# Fitting a nanobody to VapI

A histidine sits on a helix of VapI, the plasmid maintenance system antidote protein from Micrococcales, with hydrophobic and acidic residues nearby. This is the site our nanobody faces. Every structure and outcome here is computed, and none has been measured in the laboratory.

Target: MPNRNGSTLLDRTVAGEVRAEIARHRDVSVSHIAEALDIRRATLSARLNGHVPFSPSLLSDVAQLLGTSASALTARAEALIANSDRASA

Starting nanobody: EVQLVESGGGLVQTGDSLRLSCAASGSAFYAWFMAWFRQAPGKQRELVARVNLVGNTDYADFAKVRFTISRDTAKQTVYLQMSSLRPEDTAVYYCAVLKRRGGYWGQGTQVTVSS

Computed backbone of the complex, before any changes:
Amino acid sequence: MPNRNGSTLLDRTVAGEVRAEIARHRDVSVSHIAEALDIRRATLSARLNGHVPFSPSLLSDVAQLLGTSASALTARAEALIANSDRASA
Amino acid sequence: EVQLVESGGGLVQTGDSLRLSCAASGSAFYAWFMAWFRQAPGKQRELVARVNLVGNTDYADFAKVRFTISRDTAKQTVYLQMSSLRPEDTAVYYCAVLKRRGGYWGQGTQVTVSS
Repeated sequence: MPNRNGSTLLDRTVAGEVRAEIARHRDVSVSHIAEALDIRRATLSARLNGHVPFSPSLLSDVAQLLGTSASALTARAEALIANSDRASA
Repeated sequence: EVQLVESGGGLVQTGDSLRLSCAASGSAFYAWFMAWFRQAPGKQRELVARVNLVGNTDYADFAKVRFTISRDTAKQTVYLQMSSLRPEDTAVYYCAVLKRRGGYWGQGTQVTVSS
């Protein structure tokens, strides 16, 4: 598992928060989001699965579509990481 | 067949309500925004309301109180519910797809409000 100063864990955690946000919208799928952004579904799926980090612009676009912000999703991800560190300590 | 088909326009009296429908095919329904614009004679086309993929809406100031935009995913249709219509609402109303880059609109439906 690659780890360049911990960015891989944050990237995967951000992806998890995006997936959770998508799940809150019953009528919206990964395919619908990809179509709205005019990108391939596979491109979006690779980010959602954690294989490729979200770029700031793509994260912002997806967050806006979902009625939130890249900063909110990133903050949620950071909070989850911080909480996990306390629990394991 | 990627098309926007507007319907529901007509001649009504001041104070009446009217619901416009926009049937969208395929990918058009899942655009960044679907929107209603209107164009009165001699005026530029102006945004009335728009709704994004998850149902978040934006309205022009003149529309905020009297008009409601909505999406029906099962019918792939976007509606504009107009209440308390006034003669100044007389215009051709266009359904539109707004993409991140560009967009397109249908042929329009005429709404005429008599005093």

Numbering runs sequentially along each chain, without an antibody numbering scheme. Substitutions are always in the binder, and each variant is compared with the baseline, the best design up to that point.

At the start, the binder's CDR1 places Ser27 against target Glu35, Tyr30 against target His32, and Trp32 against target Leu37, Asp61 and Leu65. In CDR2, Leu53 and Val54 meet a largely hydrophobic surface. In CDR3, Arg100 forms a salt bridge with target Asp61.

## Variant 1: S27R, Y30W, L53F and K99R

What do two arginines and two larger aromatic side chains bring?

Result: Predicted binding is improved. Phe53 keeps leucine's contacts with target Val28, His32 and Ile33 and adds Ala36 and Leu65. Trp30 spans target His32 and Glu35. Where Lys99 had no stable partner, Arg99 hydrogen-bonds to the target's Glu35 backbone and forms a salt bridge with its Asp38. Arg27 rests against Glu35 without serine's hydrogen bond. The gain belongs to the four together, and all enter the baseline.

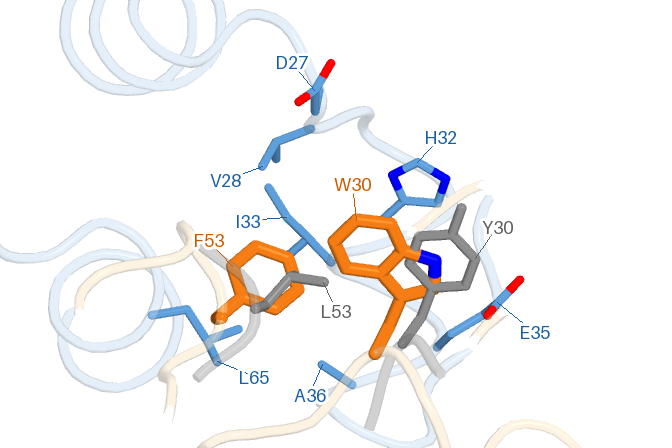
L53F and Y30W near target Val28, His32, Glu35 and Leu65, with old side chains gray, new ones orange and target residues blue. Throughout, dashed lines are the polar contacts of just the one model drawn; some don't hold up in repeat predictions, and the text doesn't count them.

## Variant 2: F53R

Can arginine take over from this CDR2 ring?

Result: Predicted affinity decreases sharply, and no reliable binding arrangement emerges. Phe53 lay among mostly nonpolar target side chains, which probably offer a charged group little compensation for leaving water.

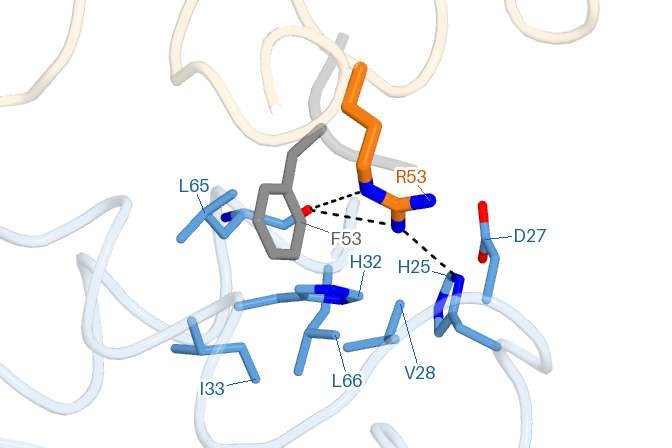
F53R beside target Val28, His32, Ile33 and Leu65.

## Variant 3: V54S and R99T

How do small hydroxyl side chains fare in CDR2 and CDR3?

Result: The pair comes out far behind in the prediction. Val54 packed against target His25 and Leu66, which Ser54 only grazes. Thr99 loses arginine's bonds to target Glu35 and Asp38, and CDR1 loses packing on Glu35. Either substitution could be responsible.

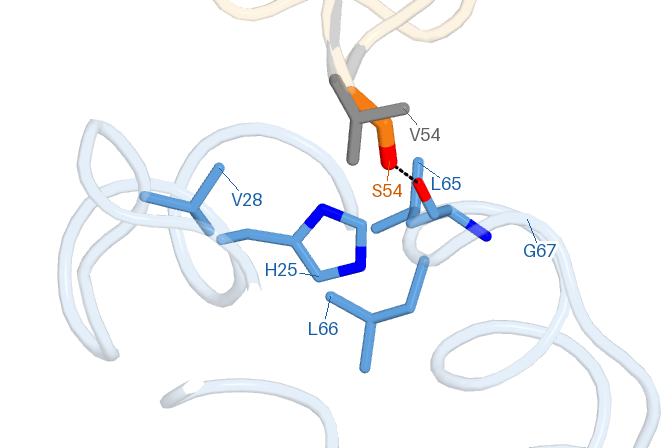
V54S beside target His25, Leu65 and Leu66.

## Variant 4: F53S and R101I

What if CDR2 becomes more polar and CDR3 more hydrophobic?

Result: Predicted binding is greatly reduced, with no dependable placement of the nanobody. Arg101 only brushed target Asp38, so losing the broad packing of Phe53 is the likelier cause, though the two are not separated here.

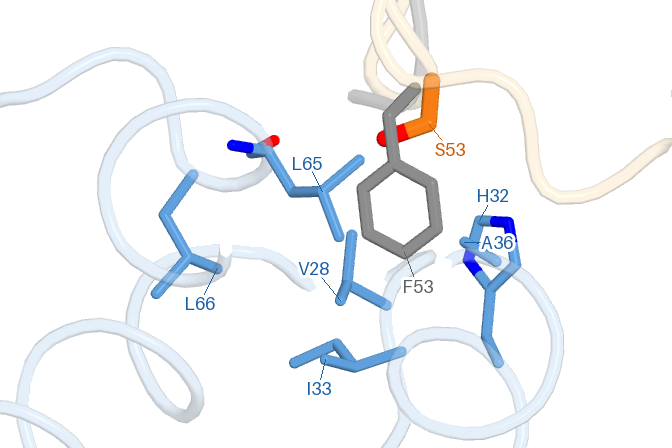
F53S beside target Val28, Ile33, Ala36 and Leu65.

## Variant 5: F53L and R100S

What happens when leucine returns and position 100 shortens?

Result: This variant scores below the baseline in predicted binding. Leu53 lacks the ring's contacts with target His32 and Ala36. Ser100 keeps arginine's hold on target Leu37 but trades the Asp61 salt bridge for a hydrogen bond to Asp38.

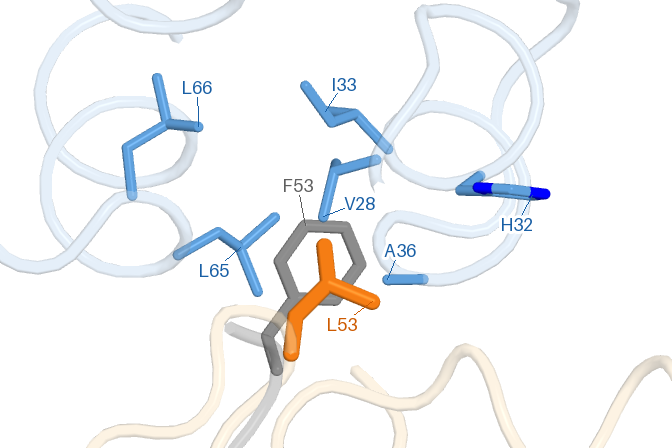
F53L beside target Val28, His32, Ile33 and Ala36.

## Variant 6: F53Y

How much difference does one hydroxyl make?

Result: It is expected to reduce affinity severely, and the complex cannot be modelled with confidence. Phenylalanine's ring was surrounded by target Val28, His32, Ile33, Ala36 and Leu65. Tyrosine's hydroxyl may find neither room nor a hydrogen-bonding partner there.

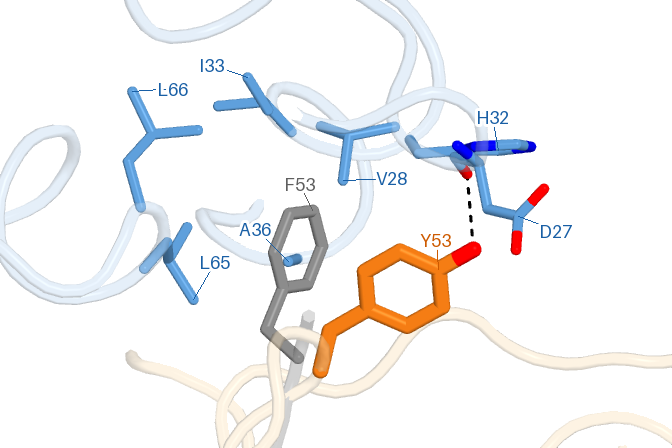
F53Y beside target Val28, Ile33, Leu65 and Leu66.

## Variant 7: F53L and R99Y

What if CDR2 gives up a ring and CDR3 acquires one?

Result: Predicted affinity decreases. Leu53 misses target Val28 and Ala36, while Tyr99 merely skims target Glu35 and Ala36. Being uncharged, tyrosine cannot replace arginine's salt bridge with target Asp38.

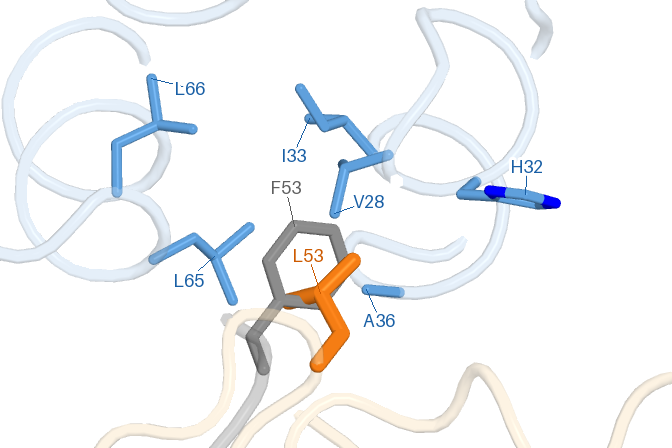
F53L beside target Val28, Ile33, Ala36 and Leu65.

## Variant 8: V54A

Is a methyl group enough at position 54?

Result: Alanine comes out behind in the prediction. It keeps target Leu66 and gains a backbone-to-backbone hydrogen bond with Leu65, but loses His25. Elsewhere, binder Thr73 meets target Asp27 and Trp30 leaves target Glu35. The new contacts apparently do not repay the lost packing.

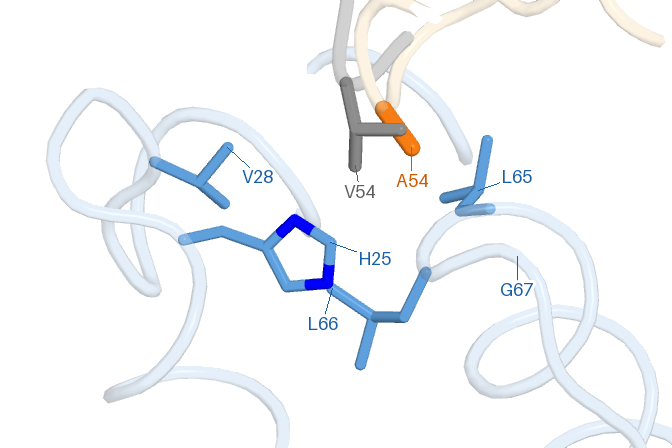
V54A beside target His25, Leu65 and Leu66.

## Variant 9: R27S and W30Y

How does the original CDR1 perform in this baseline?

Result: Predicted binding is reduced. Ser27 has only a glancing contact with target Glu35, where arginine packed. Tyr30 adds a hydrogen bond to target His32 but lacks tryptophan's reach to Glu35. At least one of the larger side chains therefore seems to help.

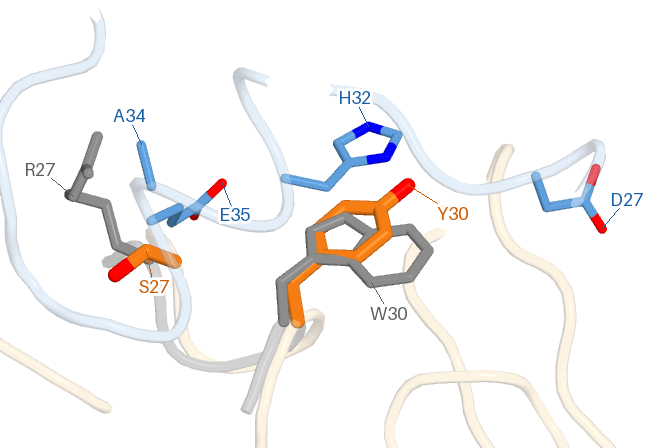
W30Y and R27S beside target His32, Ala34 and Glu35.

## Variant 10: R27K, A31W, F53W and R100S

What follows from adding two tryptophans and replacing two arginines?

Result: The design scores far below the baseline in predicted binding and has no trustworthy docked structure. Ala31 lay near target Ala36 and Leu65, both also contacted by Phe53, so two bulky rings may crowd that spot. With four substitutions, the cause stays uncertain.

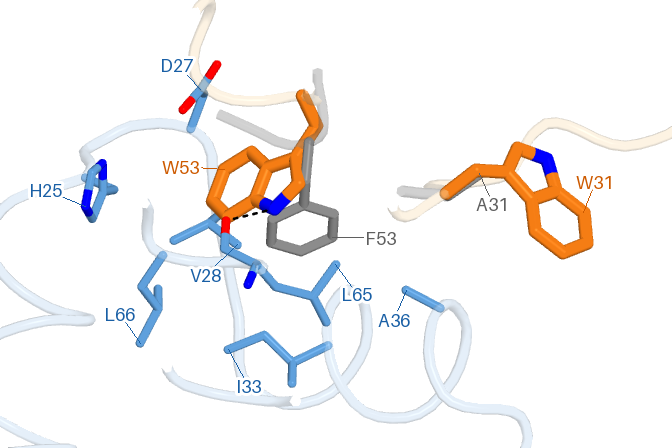
F53W and A31W beside target Val28, Ile33, Ala36 and Leu65.

## Variant 11: F53L

What does leucine do on its own?

Result: Predicted affinity decreases. Leu53 retains target Val28, Ile33 and Leu65 but gives up His32 and Ala36. Binder Trp30 loses target Glu35, although Arg99 gains a salt bridge to it. This isolates the benefit of phenylalanine, whose flat ring appears to cover the patch more fully.

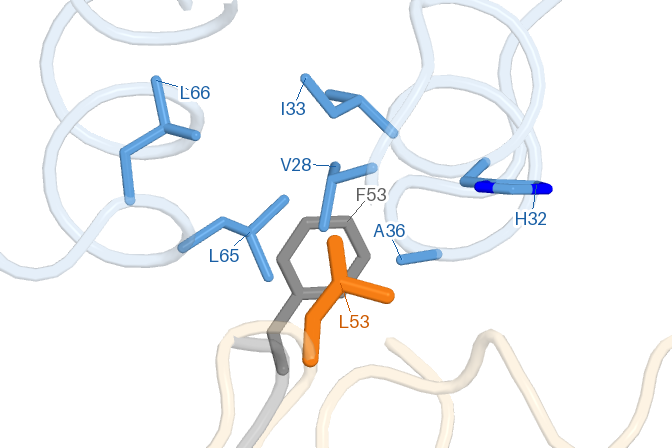
F53L beside target Val28, His32, Ala36 and Leu65.

## Variant 12: V54I and R100N

What comes of one more carbon in CDR2 and one less charge in CDR3?

Result: The combination is expected to enhance affinity. Ile54 meets target His25 and Leu66 as valine did, perhaps more snugly. Asn100 keeps the packing and hydrogen bond at target Leu37 while losing the Asp61 salt bridge. The backbones of binder Trp30 and Arg101 gain hydrogen bonds to target Ala36 and Asp38, respectively. Neither substitution can be credited alone, and both join the baseline.

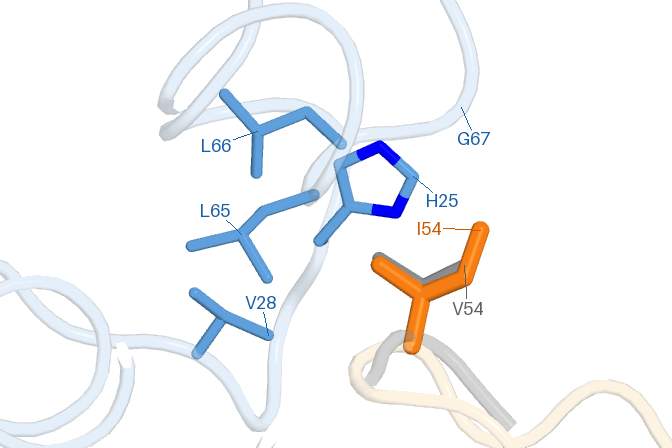
V54I beside target His25, Leu65 and Leu66.

## Variant 13: G102S

Does a CDR3 position without a stable target contact matter?

Result: Serine comes out behind in the prediction, though it too has no steady partner. Binder Arg101 gains a salt bridge with target Asp61 and Asn100 meets Asp38, but CDR1 loses contacts with target Glu35, Ala36 and Gln64. Glycine may allow a loop shape that seats the nanobody better.

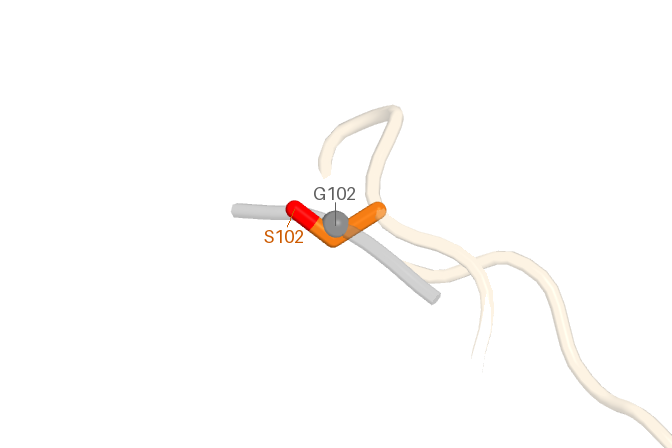
G102S, with no target residue close enough to be drawn.

## Variant 14: F29G and R99K

What if CDR1 sheds a ring and lysine supplies the charge at 99?

Result: Predicted binding is reduced. Gly29 loses phenylalanine's faint contact with target Glu35. Lys99 only brushes that residue and lacks arginine's Asp38 salt bridge, and two backbone hydrogen bonds elsewhere disappear while one new hydrogen bond forms. Charge alone may not replace arginine's branched hydrogen-bonding group, but F29G could share the blame.

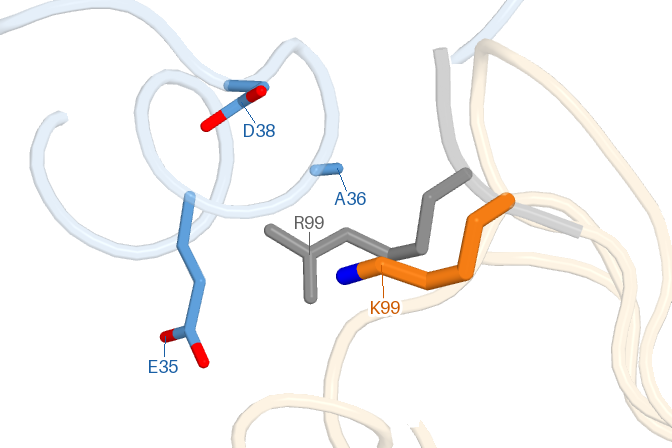
R99K beside target Glu35, Ala36 and Asp38.

## Variant 15: W30L and N100D

How do leucine in CDR1 and aspartate in CDR3 work together?

Result: Predicted affinity falls steeply, leaving the binding mode unresolved. Leucine offers less surface than Trp30 did to target His32 and Glu35. Asp100 brings a negative charge near target Asp38 and Asp61, where repulsion is plausible.

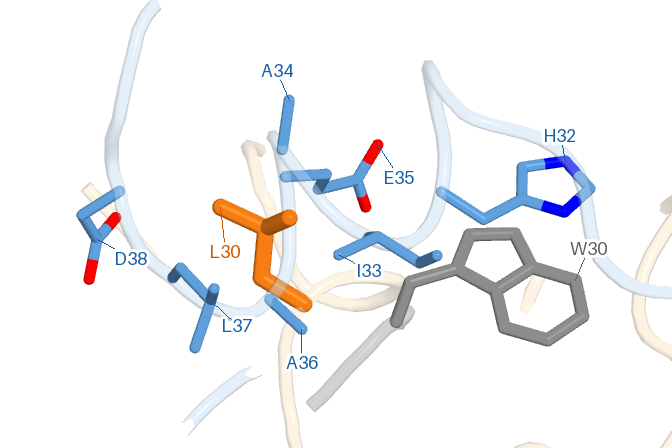
W30L, with the variant laid onto the earlier design's pose, beside target His32, Glu35 and Ala36.

## Variant 16: W30Y, F53Y, I54V and R101S

What is the effect of substitutions across all three loops?

Result: The variant lands far behind in the prediction, without a convincing position on the target. F53Y was already very costly alone and could suffice to explain this. The other changes shrink side chains that packed on target Glu35, Leu66 and Asp38, but their effects cannot be separated.

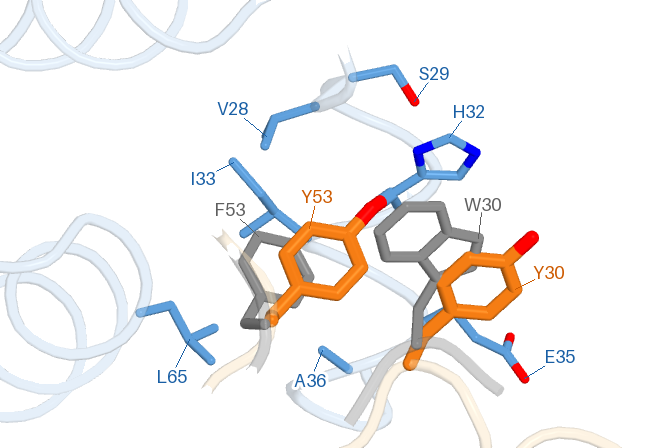
F53Y and W30Y beside target Val28, His32, Glu35 and Leu65.

## Variant 17: A31G

What does removing a methyl group from CDR1 do?

Result: Predicted binding is improved, and Gly31 enters the baseline. Like alanine, it lies only loosely against target Ala36 and Leu65. Neighboring Trp30 now packs on Ala36 instead of hydrogen-bonding to it, and Asn100 lets go of target Leu37. The contacts do not clearly explain the gain, though glycine may let the loop settle more comfortably.

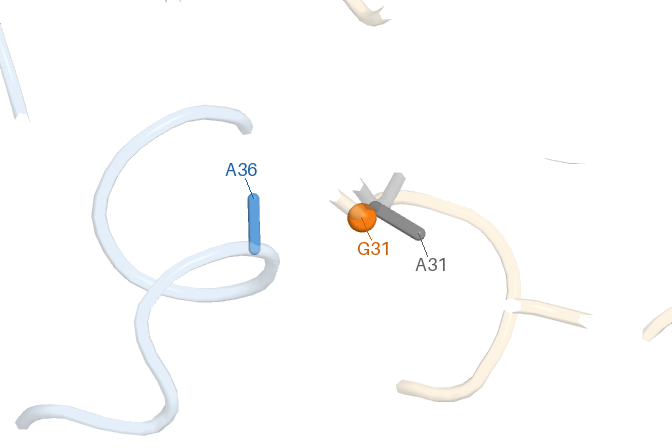
A31G beside target Ala36.

## Variant 18: F29Q

How does a polar side chain suit position 29 in CDR1?

Result: Glutamine is expected to reduce affinity substantially. The hydrogen bond from the Phe29 backbone to target Glu35 disappears, as does the packing of Arg27 on Glu35 and Trp30 on Ala36. Binder Trp32 gains a hydrogen bond to the Ala36 backbone. Since Phe29 bonded through its backbone, its ring probably helps by shaping CDR1.

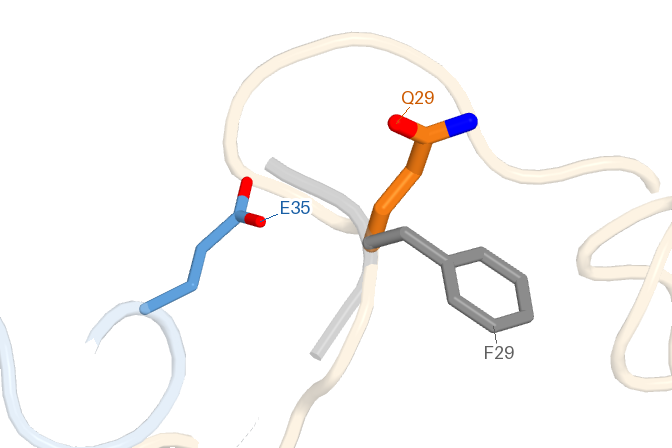
F29Q beside target Glu35.

## What this target wants

The best design is variant 17, which carries S27R, Y30W, A31G, L53F, V54I, K99R and R100N. It scores far above the starting nanobody in predicted binding, and its interface is modelled with confidence.

Final nanobody: EVQLVESGGGLVQTGDSLRLSCAASGRAFWGWFMAWFRQAPGKQRELVARVNFIGNTDYADFAKVRFTISRDTAKQTVYLQMSSLRPEDTAVYYCAVLRNRGGYWGQGTQVTVSS

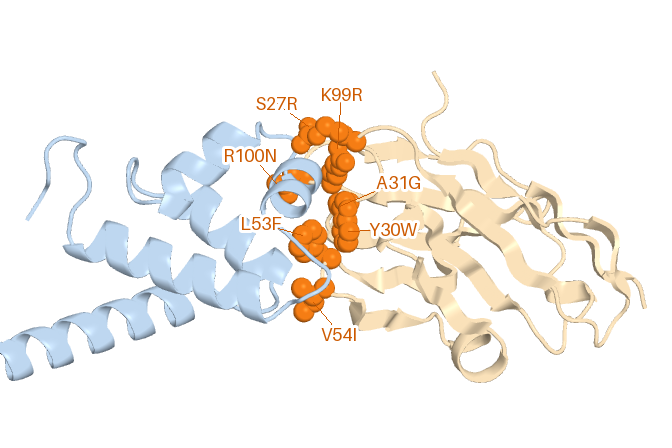
The whole final complex, with the target pale blue, the binder pale orange and side chains that differ from the start as orange spheres.

The predictions favor a hydrophobic center in CDR2. Phenylalanine at binder position 53 covers target Val28, His32, Ile33, Ala36 and Leu65, while a branched nonpolar residue at 54, here isoleucine, meets target His25 and Leu66.

In CDR1, they favor keeping Trp30 across the target's His32, Glu35 and Ala36, with Arg27 packing on Glu35 and hydrogen-bonding to the target backbone at Ala34 and Ile39. Binder Trp32 lies against target Asp61, Gln64 and Leu65, though it was never varied. In CDR3, Arg99 holds target Glu35, and neutral Asn100 hydrogen-bonds to target Asp61 in the final model, so a salt bridge there appears dispensable. Phe29, Gly31 and Gly102 are also preferred, probably for loop shape.

The predictions argue most clearly against arginine or tyrosine at binder position 53 and glutamine at 29, and less strongly against leucine at 53, alanine at 54 and serine at 102. Replacing Arg99, adding bulk at 31 and placing an acid at 100 also look unfavorable, although each was tried only alongside other substitutions.